Student: One residue stands out at this site: a proline lying within a strand, an unusual place for it, with an arginine just before it. The target is prephenate dehydratase from a Negativicutes bacterium, an enzyme of phenylalanine biosynthesis, and the sequence may be only one domain of it. The binder is a small designed protein.
Target sequence: MSVLGFLGPCGTHSEEAAIYTNALFGNKWVLKAYRNIYDVLVAVHKGQIDCCLVPVENSIEGSVRITLDTLAHDVDLKVNMELVWKVHNQLMAKGKVKKITKLISHPQALAQCRGYINKNYPEAELIEVSSTAHAAELVASGMENAAAIASRRSAEIYKLTLLDKDIQDNCDNVTRFIFLSKREEYIGRQDPEKVMLICQMDGSKAGSLCAVLAEFAKYNINMTHIESRPNRRGLGNYMFFFEVEASPASKEHLECAIAAVKNKCFWLKDMGWFTVVKADK
Starting binder: HDDWDDDDNELLRIARRLLRDNRDFQDALRQVRNNPGDVRRRVPVTLDKGGHTMRAAISFDRDDGEISVRIRFAGIDARSAMQFIAAVVEIARQ

Structure prediction before any mutation:
Amino acid sequence: MSVLGFLGPCGTHSEEAAIYTNALFGNKWVLKAYRNIYDVLVAVHKGQIDCCLVPVENSIEGSVRITLDTLAHDVDLKVNMELVWKVHNQLMAKGKVKKITKLISHPQALAQCRGYINKNYPEAELIEVSSTAHAAELVASGMENAAAIASRRSAEIYKLTLLDKDIQDNCDNVTRFIFLSKREEYIGRQDPEKVMLICQMDGSKAGSLCAVLAEFAKYNINMTHIESRPNRRGLGNYMFFFEVEASPASKEHLECAIAAVKNKCFWLKDMGWFTVVKADK
Amino acid sequence: HDDWDDDDNELLRIARRLLRDNRDFQDALRQVRNNPGDVRRRVPVTLDKGGHTMRAAISFDRDDGEISVRIRFAGIDARSAMQFIAAVVEIARQ
């Protein structure tokens, strides 16, 4: 039995992203929710489950530190895909509803739409349920004077009418998820677009970082993201997370750059060469 | 620095001046250094080099006493990225 782990609880964007990912690969995995990111990453590392999808960055909240720290220190996994997940909350009902007195969704989705709800439905009863999909199901079953907040896909599945679109207060809320397994075995023949590298170097010396950056420059490797994190004990030793562009045309240069960078670090993890998928939901 | 030529050093000086003159960057840096609680600041920066415009976003996070610096770039060449990163690191260490 093949299992895809994700960060719970059910009904969150992490579950929705995991469902979307499973569909991309023909729904071949049983989905399993985990209480925290560390446990799901360790479960993949130990071979208890086959793969996982975890958040690595959110455009509002920043980097998901536990993901980065666990990947650096506690597990040996490969990134097979990045999934770019933009939040889209839709208001939906069964047919034409004259008066909406109840708004049903997961607590997270209700919180994301707080301004909209306060402006447009200030007197509506807010009913919290275990998932946005369940909210849509309840409204579809005939709950009177009710609307659900859920995805466009949920409206299609349950044959609900969209009353309003993209009602979340922050339209720029984007989560980057990474799809991880023990080996690079779930990505087909698609060409890579990005490489993630993790390394440790002496962060107290500007020369250490500059020497690494010079190798990327020497091989004309474009960097899209760099993040430094202290190694839990201040400025002495730093963890660096690099994301660099990859393509078939740059493969040889990038391999040379990575080898040269590895020689200038205490250690380097090549997290894998992967594609980026933007969810079209 | 020993692997850099005179052109690289000049571009580093330009980046240093840009960052020191950028009020949002300086305010963000002061907040991260001086405030004891959690801080999250994102500073967009534009650097012109040889007729090309570089866009970057510098994020400072302090959480649980730890400071992280994140830089996101939009389509820049590797040397410009190197020089800009070096300038950010140098100023942040002060």
What does the binder do around that proline?

Tutor: The proline is the target's Pro230, and the binder's Glu66 packs against it while pairing its charge with the target's Arg229. Next to this, the binder's strand 3 runs along the target strand from Met223 to Ser228, joined by backbone hydrogen bonds. The binder's helix 3 rests on a greasy target helix around Leu213 and Ala214, and the binder's Asp63 forms a salt bridge with the target's Arg65. Everything here, structures and outcomes alike, is computed; no assay has tested any of it.

Student: Start with helix 3, then. What's the predicted effect of M82E on binding to the target?

Tutor: Neutral, so the starting design remains the running best. Met82 packs on the target's Leu213 and Ala214; Glu82 keeps only Leu213. A negative charge would be expected to suit this greasy patch poorly, yet no cost is predicted, and the contacts don't show why.

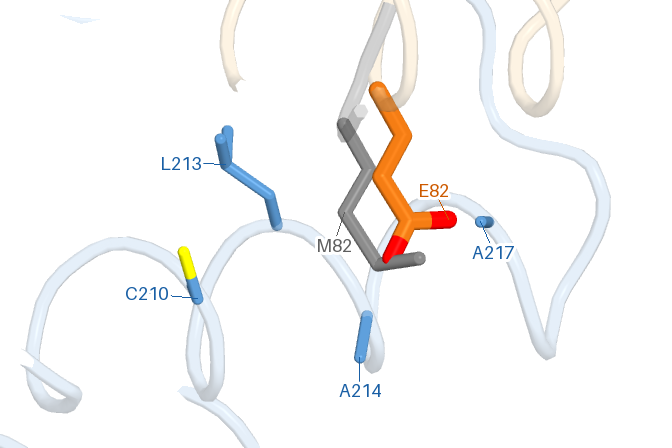
Close-up of M82E, with the old side chain in gray, the new one in orange and the target's Cys210, Leu213, Ala214 and Ala217 in blue. These views use one predicted model apiece and draw its polar contacts as dashes; the text goes by what most predictions agree on, which may be fewer bonds.

Student: Position 40 is on the binder's strand 1. Could R40K weaken the predicted interaction with the target?

Tutor: Unlikely; it should stay similar, and the running best is unchanged. Arg40 hydrogen-bonds to the backbone of the target's Ile60 and Glu61 and packs on Glu61. Lys40 keeps only the hydrogen bond to Glu61's backbone. Retaining the positive charge may help it hold level.

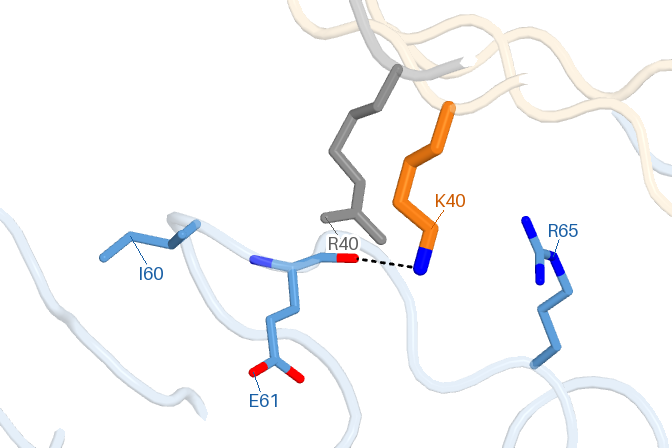
Close-up of R40K, with the target's Ile60, Glu61 and Arg65 drawn.

Student: Back on helix 3, indicate whether R79S is predicted to raise, lower or preserve binding to the target.

Tutor: It preserves it, by prediction, and the starting design still leads. Arg79 only grazes the target's Ala217 in this model, and so does Ser79. With so little contact to lose, a small polar side chain plausibly does as well as a long charged one.

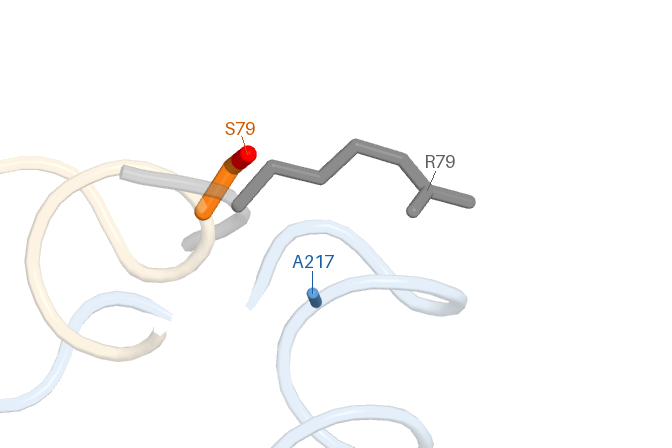
Close-up of R79S, with the target's Ala217 drawn.

Student: Sorry for my English, but I want to ask: after the E66D mutation on strand 3, is the predicted binding to the target going down?

Tutor: No, it stays level in the prediction, and Glu66 remains in the running best. Asp66 still packs on the target's Pro230 but loses the salt bridge with Arg229. Aspartate has the same charge on a shorter side chain, which may be why the pairing is lost. That salt bridge seems to count for little here.

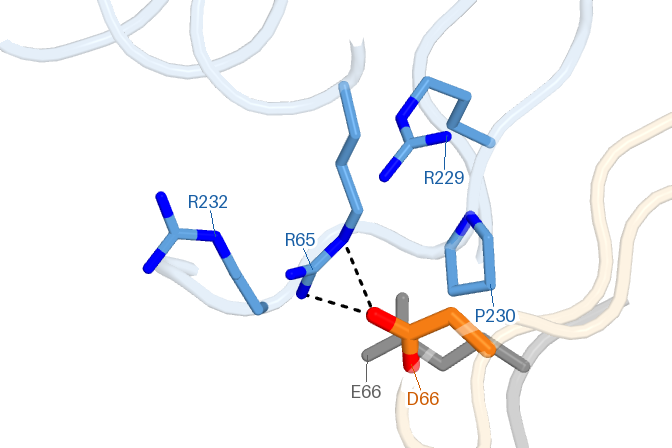
Close-up of E66D, with the target's Arg65, Arg229, Pro230 and Arg232 drawn.

Student: Which direction does the predicted affinity for the target move with E66I, which removes the charge altogether?

Tutor: Nowhere; it stays put, and the running best is the same as before. Ile66 loses both the salt bridge with the target's Arg229 and the packing on Pro230. Its backbone picks up a hydrogen bond to the target's Arg65, which may offset part of that.

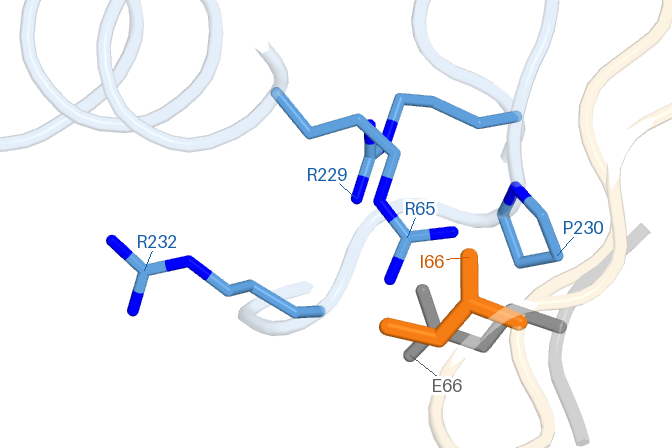
Close-up of E66I, with the target's Arg65, Arg229, Pro230 and Arg232 drawn.

Student: Trp4 sits in a loop near the binder's start. Assess whether the W4F variant is likely to gain or lose affinity for the target.

Tutor: Likely neither; the predicted affinity holds, and Trp4 stays. Neither Trp4 nor Phe4 makes a steady contact with the target in these models, so swapping one aromatic ring for another has little to act on.

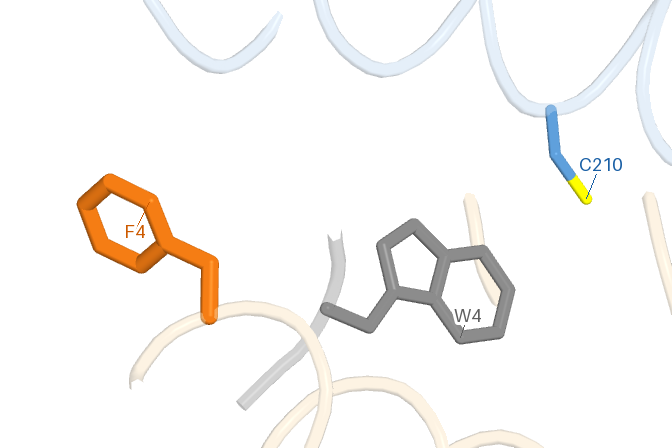
Close-up of W4F, with the target's Cys210 drawn.

Student: Return to helix 3. What's the expected effect of A86I on binding to the target?

Tutor: Positive, and plainly so: A86I becomes the running best and is carried forward. Ala86 hardly reaches the target's Cys210, whereas Ile86 packs on both Cys210 and Leu213. The binder's Val89 also gains packing on the target's Leu209. The likely reason is that a larger greasy side chain covers more of a greasy surface.

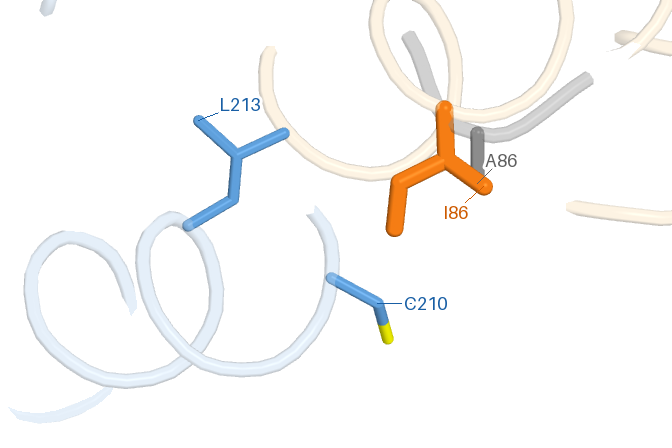
Close-up of A86I, with the target's Cys210 and Leu213 drawn.

Student: Ile76 is in the loop between strand 3 and helix 3. Could I76L weaken the predicted interaction with the target?

Tutor: Unlikely; it should stay similar, so the A86I design remains the running best. Ile76 lightly touches the target's Asn222 and Met223; Leu76 touches only Asn222. Elsewhere, the binder's Phe73 gains packing on the target's Met223 and Ile226, while Val89 loses Leu209. Leucine and isoleucine are alike in size and greasiness, which fits a level result.

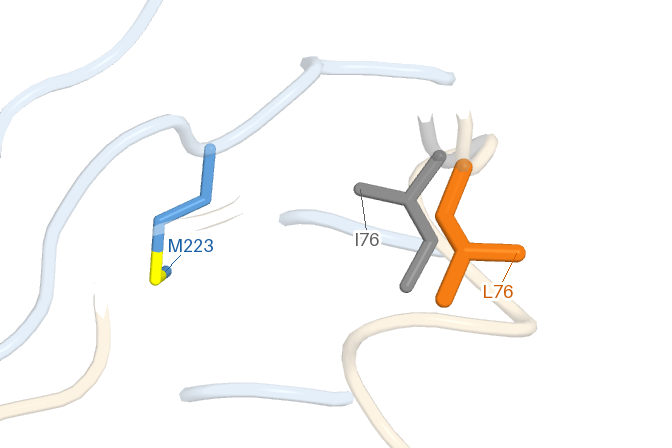
Close-up of I76L, with the target's Met223 drawn.

Student: Now a charge reversal on strand 3. Indicate whether E66K is predicted to raise, lower or preserve binding to the target.

Tutor: It preserves it in the model, and Glu66 stays in the running best. In the A86I design Glu66 packs on the target's Pro230 without its earlier salt bridge, and Lys66 keeps that packing. The unchanged contact may explain the level result, although the binder's Asp63 now lies near the target's Asp69, a like charge.

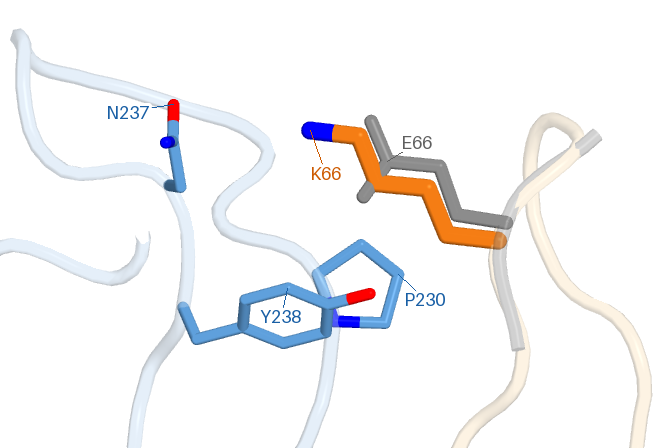
Close-up of E66K, with the target's Pro230, Asn237 and Tyr238 drawn.

Student: Sorry for my English again: after the G75S mutation, in the same loop as Ile76, is the predicted binding to the target going down?

Tutor: No, it goes up instead, and G75S joins A86I in the new running best. Gly75 has no steady contact with the target; Ser75 hydrogen-bonds to the target's Glu245. Nearby, the backbones of the binder's Ile76 and Ala78 now pair with those of the target's Met223 and Ile221, and Ala78 packs on Phe216. Met82 gives up Ala217. The gain may come from serine offering a polar group that glycine lacks.

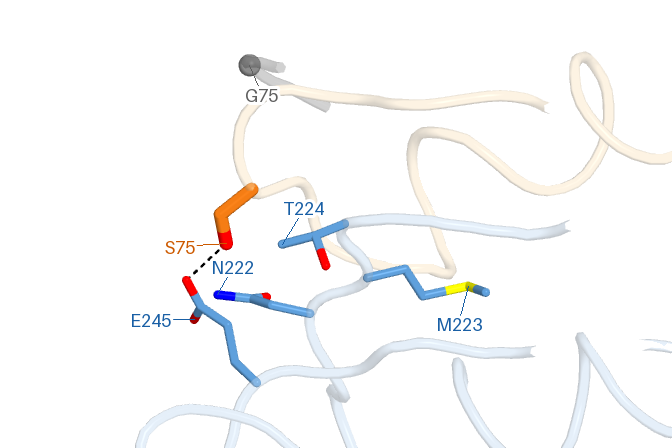
Close-up of G75S, with the old binder laid onto the new pose and the target's Asn222, Met223, Thr224 and Glu245 drawn.

Student: Which direction does the predicted affinity for the target move with R40F, back on strand 1?

Tutor: Upward, making this the running best, with F40 carried forward. Arg40 hydrogen-bonds to the backbone of the target's Glu61 and packs on Glu61 and Gly62. Phe40 drops the hydrogen bond but packs on Ile60 as well as those two. Greasy contact with Ile60 probably suits this spot better than a charge does. The binder's Met82 also gains packing on the target's Cys210.

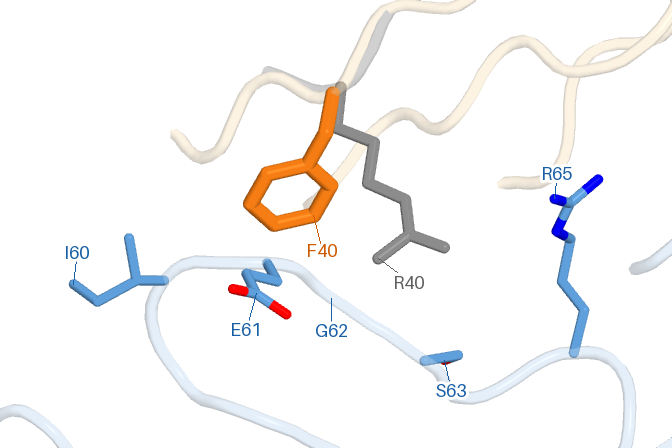
Close-up of R40F, with the target's Ile60, Glu61, Gly62, Ser63 and Arg65 drawn.

Student: Assess whether the F40M variant, which trades the ring for a flexible greasy chain, is likely to gain or lose affinity for the target.

Tutor: Likely neither; the predicted affinity holds, and Phe40 stays in the running best. Met40 packs on the same target residues: Ile60, Glu61 and Gly62. That suggests greasiness matters here more than an aromatic ring.

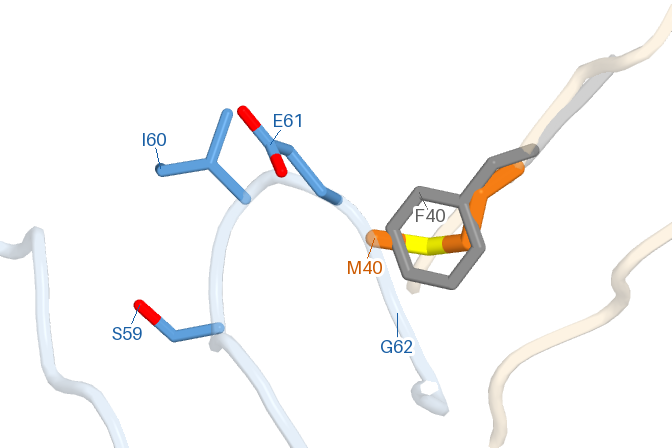
Close-up of F40M, with the target's Ser59, Ile60, Glu61 and Gly62 drawn.

Student: Back to the loop. What's the predicted effect of I76K on binding to the target?

Tutor: Negative, a plain loss, so Ile76 is kept. Its backbone pairing with the target's Met223 disappears, and Lys76 only brushes Asn222 and Glu245. The binder's Ser75 loses its hydrogen bond to Glu245, and Arg72 its packing on the target's Arg176. A charged chain probably fits poorly where a greasy one sat, since leucine held level here earlier.

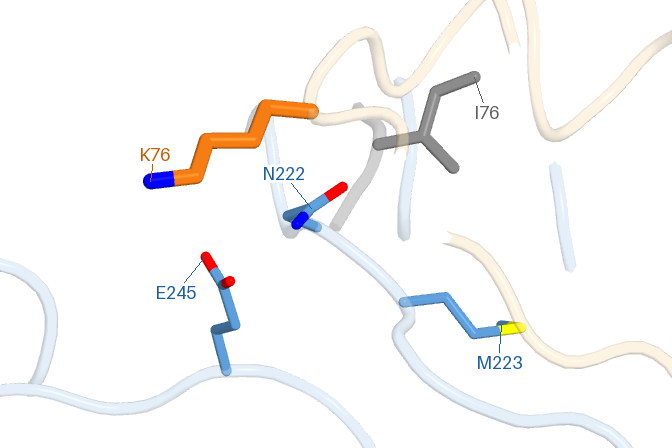
Close-up of I76K, with the target's Asn222, Met223 and Glu245 drawn.

Student: Could I71M, in the middle of strand 3, weaken the predicted interaction with the target?

Tutor: Unlikely; it should stay similar, and Ile71 remains in the running best. Both side chains pack on the target's Ile226, and the backbone pairing there survives. One greasy residue replaces another, which plausibly explains the tie, though the binder's Met82 loses its contact with Cys210.

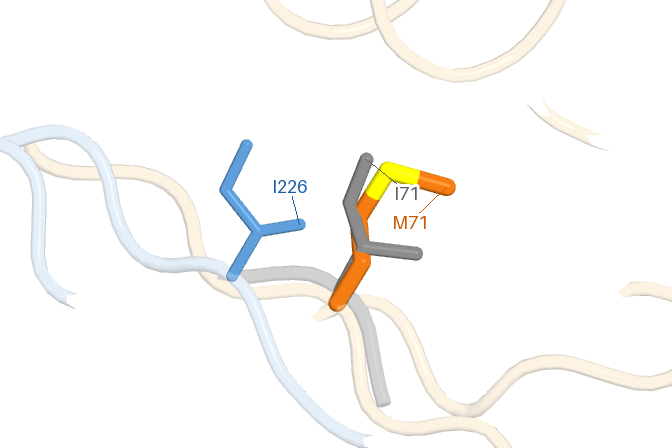
Close-up of I71M, with the target's Ile226 drawn.

Student: Position 40 once more. Indicate whether F40Y is predicted to raise, lower or preserve binding to the target.

Tutor: It preserves it, by prediction, and Phe40 stays. Tyr40 keeps all of phenylalanine's packing and adds a hydrogen bond to the backbone of the target's Ser59. That extra bond brings no predicted gain, perhaps because the shared packing does most of the work.

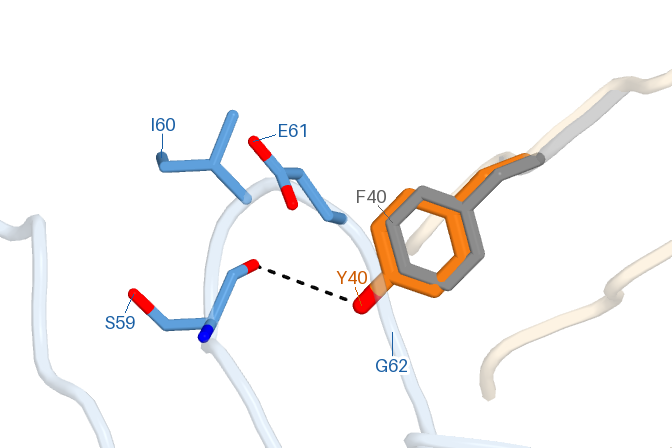
Close-up of F40Y, with the target's Ser59, Ile60, Glu61 and Gly62 drawn.

Student: Sorry for my English, but after the R70S mutation on strand 3, is the predicted binding to the target going down?

Tutor: No, it goes up instead, and R70S enters the running best. The contacts don't explain this. Arg70 has a salt bridge with the target's Glu57, a hydrogen bond to Ser63, and packing on Glu57, Gly62, His225 and Glu227. Ser70 keeps only the packing on His225 and Glu227, so those polar contacts may be worth less than they appear.

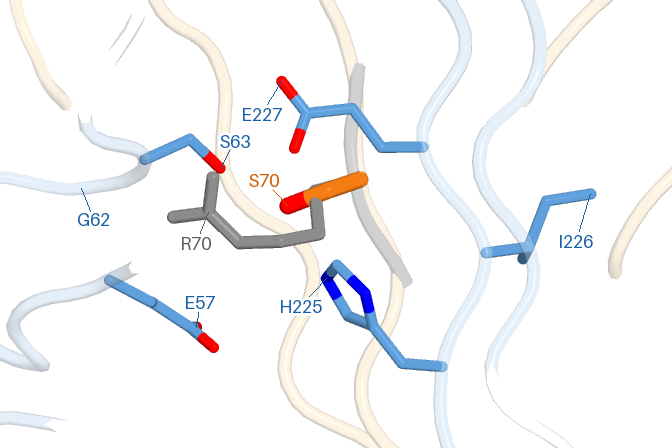
Close-up of R70S, with the target's Glu57, Gly62, Ser63, His225, Ile226 and Glu227 drawn.

Student: Which direction does the predicted affinity for the target move with R79Q, on helix 3?

Tutor: Downward, and by a large margin, so Arg79 is kept. In the current running best, Arg79 hydrogen-bonds to the backbone of the target's Ala217 and packs on it; Gln79 keeps only the packing. The binder's Met82 also loses Cys210. The lost hydrogen bond may contribute, but it hardly accounts for so large a drop. R79S was level earlier, when Arg79 had no such bond to lose.

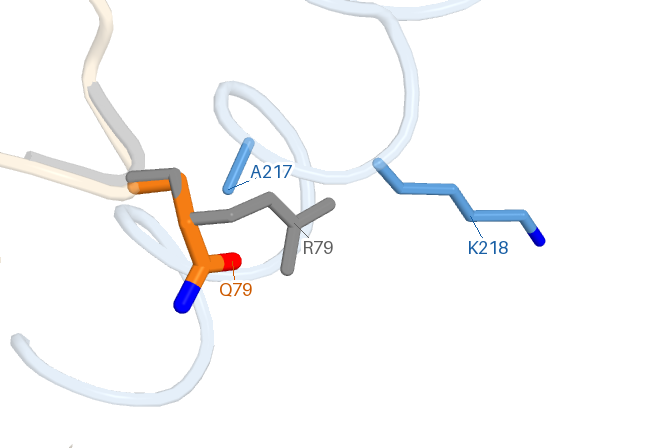
Close-up of R79Q, with the target's Ala217 and Lys218 drawn.

Student: So which design comes out ahead overall?

Tutor: The one carrying A86I, G75S, R40F and R70S, predicted to be far better than the start.
Final binder: HDDWDDDDNELLRIARRLLRDNRDFQDALRQVRNNPGDVFRRVPVTLDKGGHTMRAAISFDRDDGEISVSIRFASIDARSAMQFIIAVVEIARQ

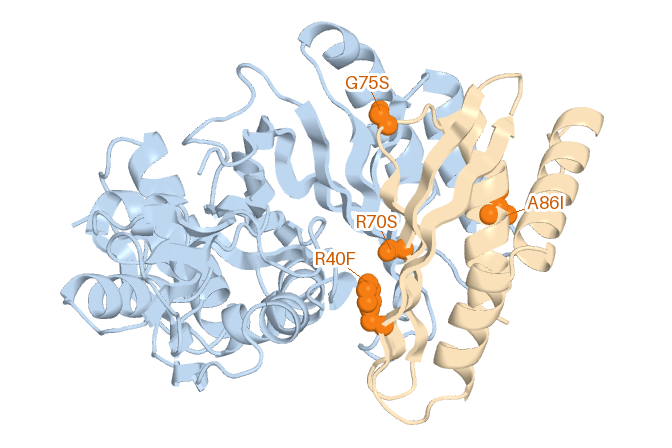
The whole final complex, with the target in pale blue, the binder in pale orange and the side chains that differ from the start as orange spheres.

Student: What does this target want from a binder, then?

Tutor: The predictions favor three things. First, a greasy face on helix 3: Ile85, Ile86 and Val89, with Met82, cover the target's Leu209, Cys210 and Leu213. Only position 86 shows a clear gain from added bulk, and M82E held level in the starting design, so one charge there isn't always costly.

Second, a strand that pairs by backbone with the target's Thr224, Ile226 and Ser228. Position 71 accepts isoleucine or methionine, and position 70 favors a small serine over arginine. The binder's Arg72 forms salt bridges with the target's Glu57 and Glu243, though no substitution tests it.

Third, well-matched edges. Position 40 favors a greasy side chain, with phenylalanine, methionine and tyrosine predicted alike. Serine at 75 can reach Glu245, and position 76 should stay greasy. Arg79 is best left alone once it bonds to Ala217's backbone. Asp63 pairs with the target's Arg65 and Arg232, again untested by substitution.

What to avoid is lysine at 76, glutamine at 79 in the final setting, and the assumption that every salt bridge pays. Position 66, beside that proline, tolerates aspartate, isoleucine and lysine alike.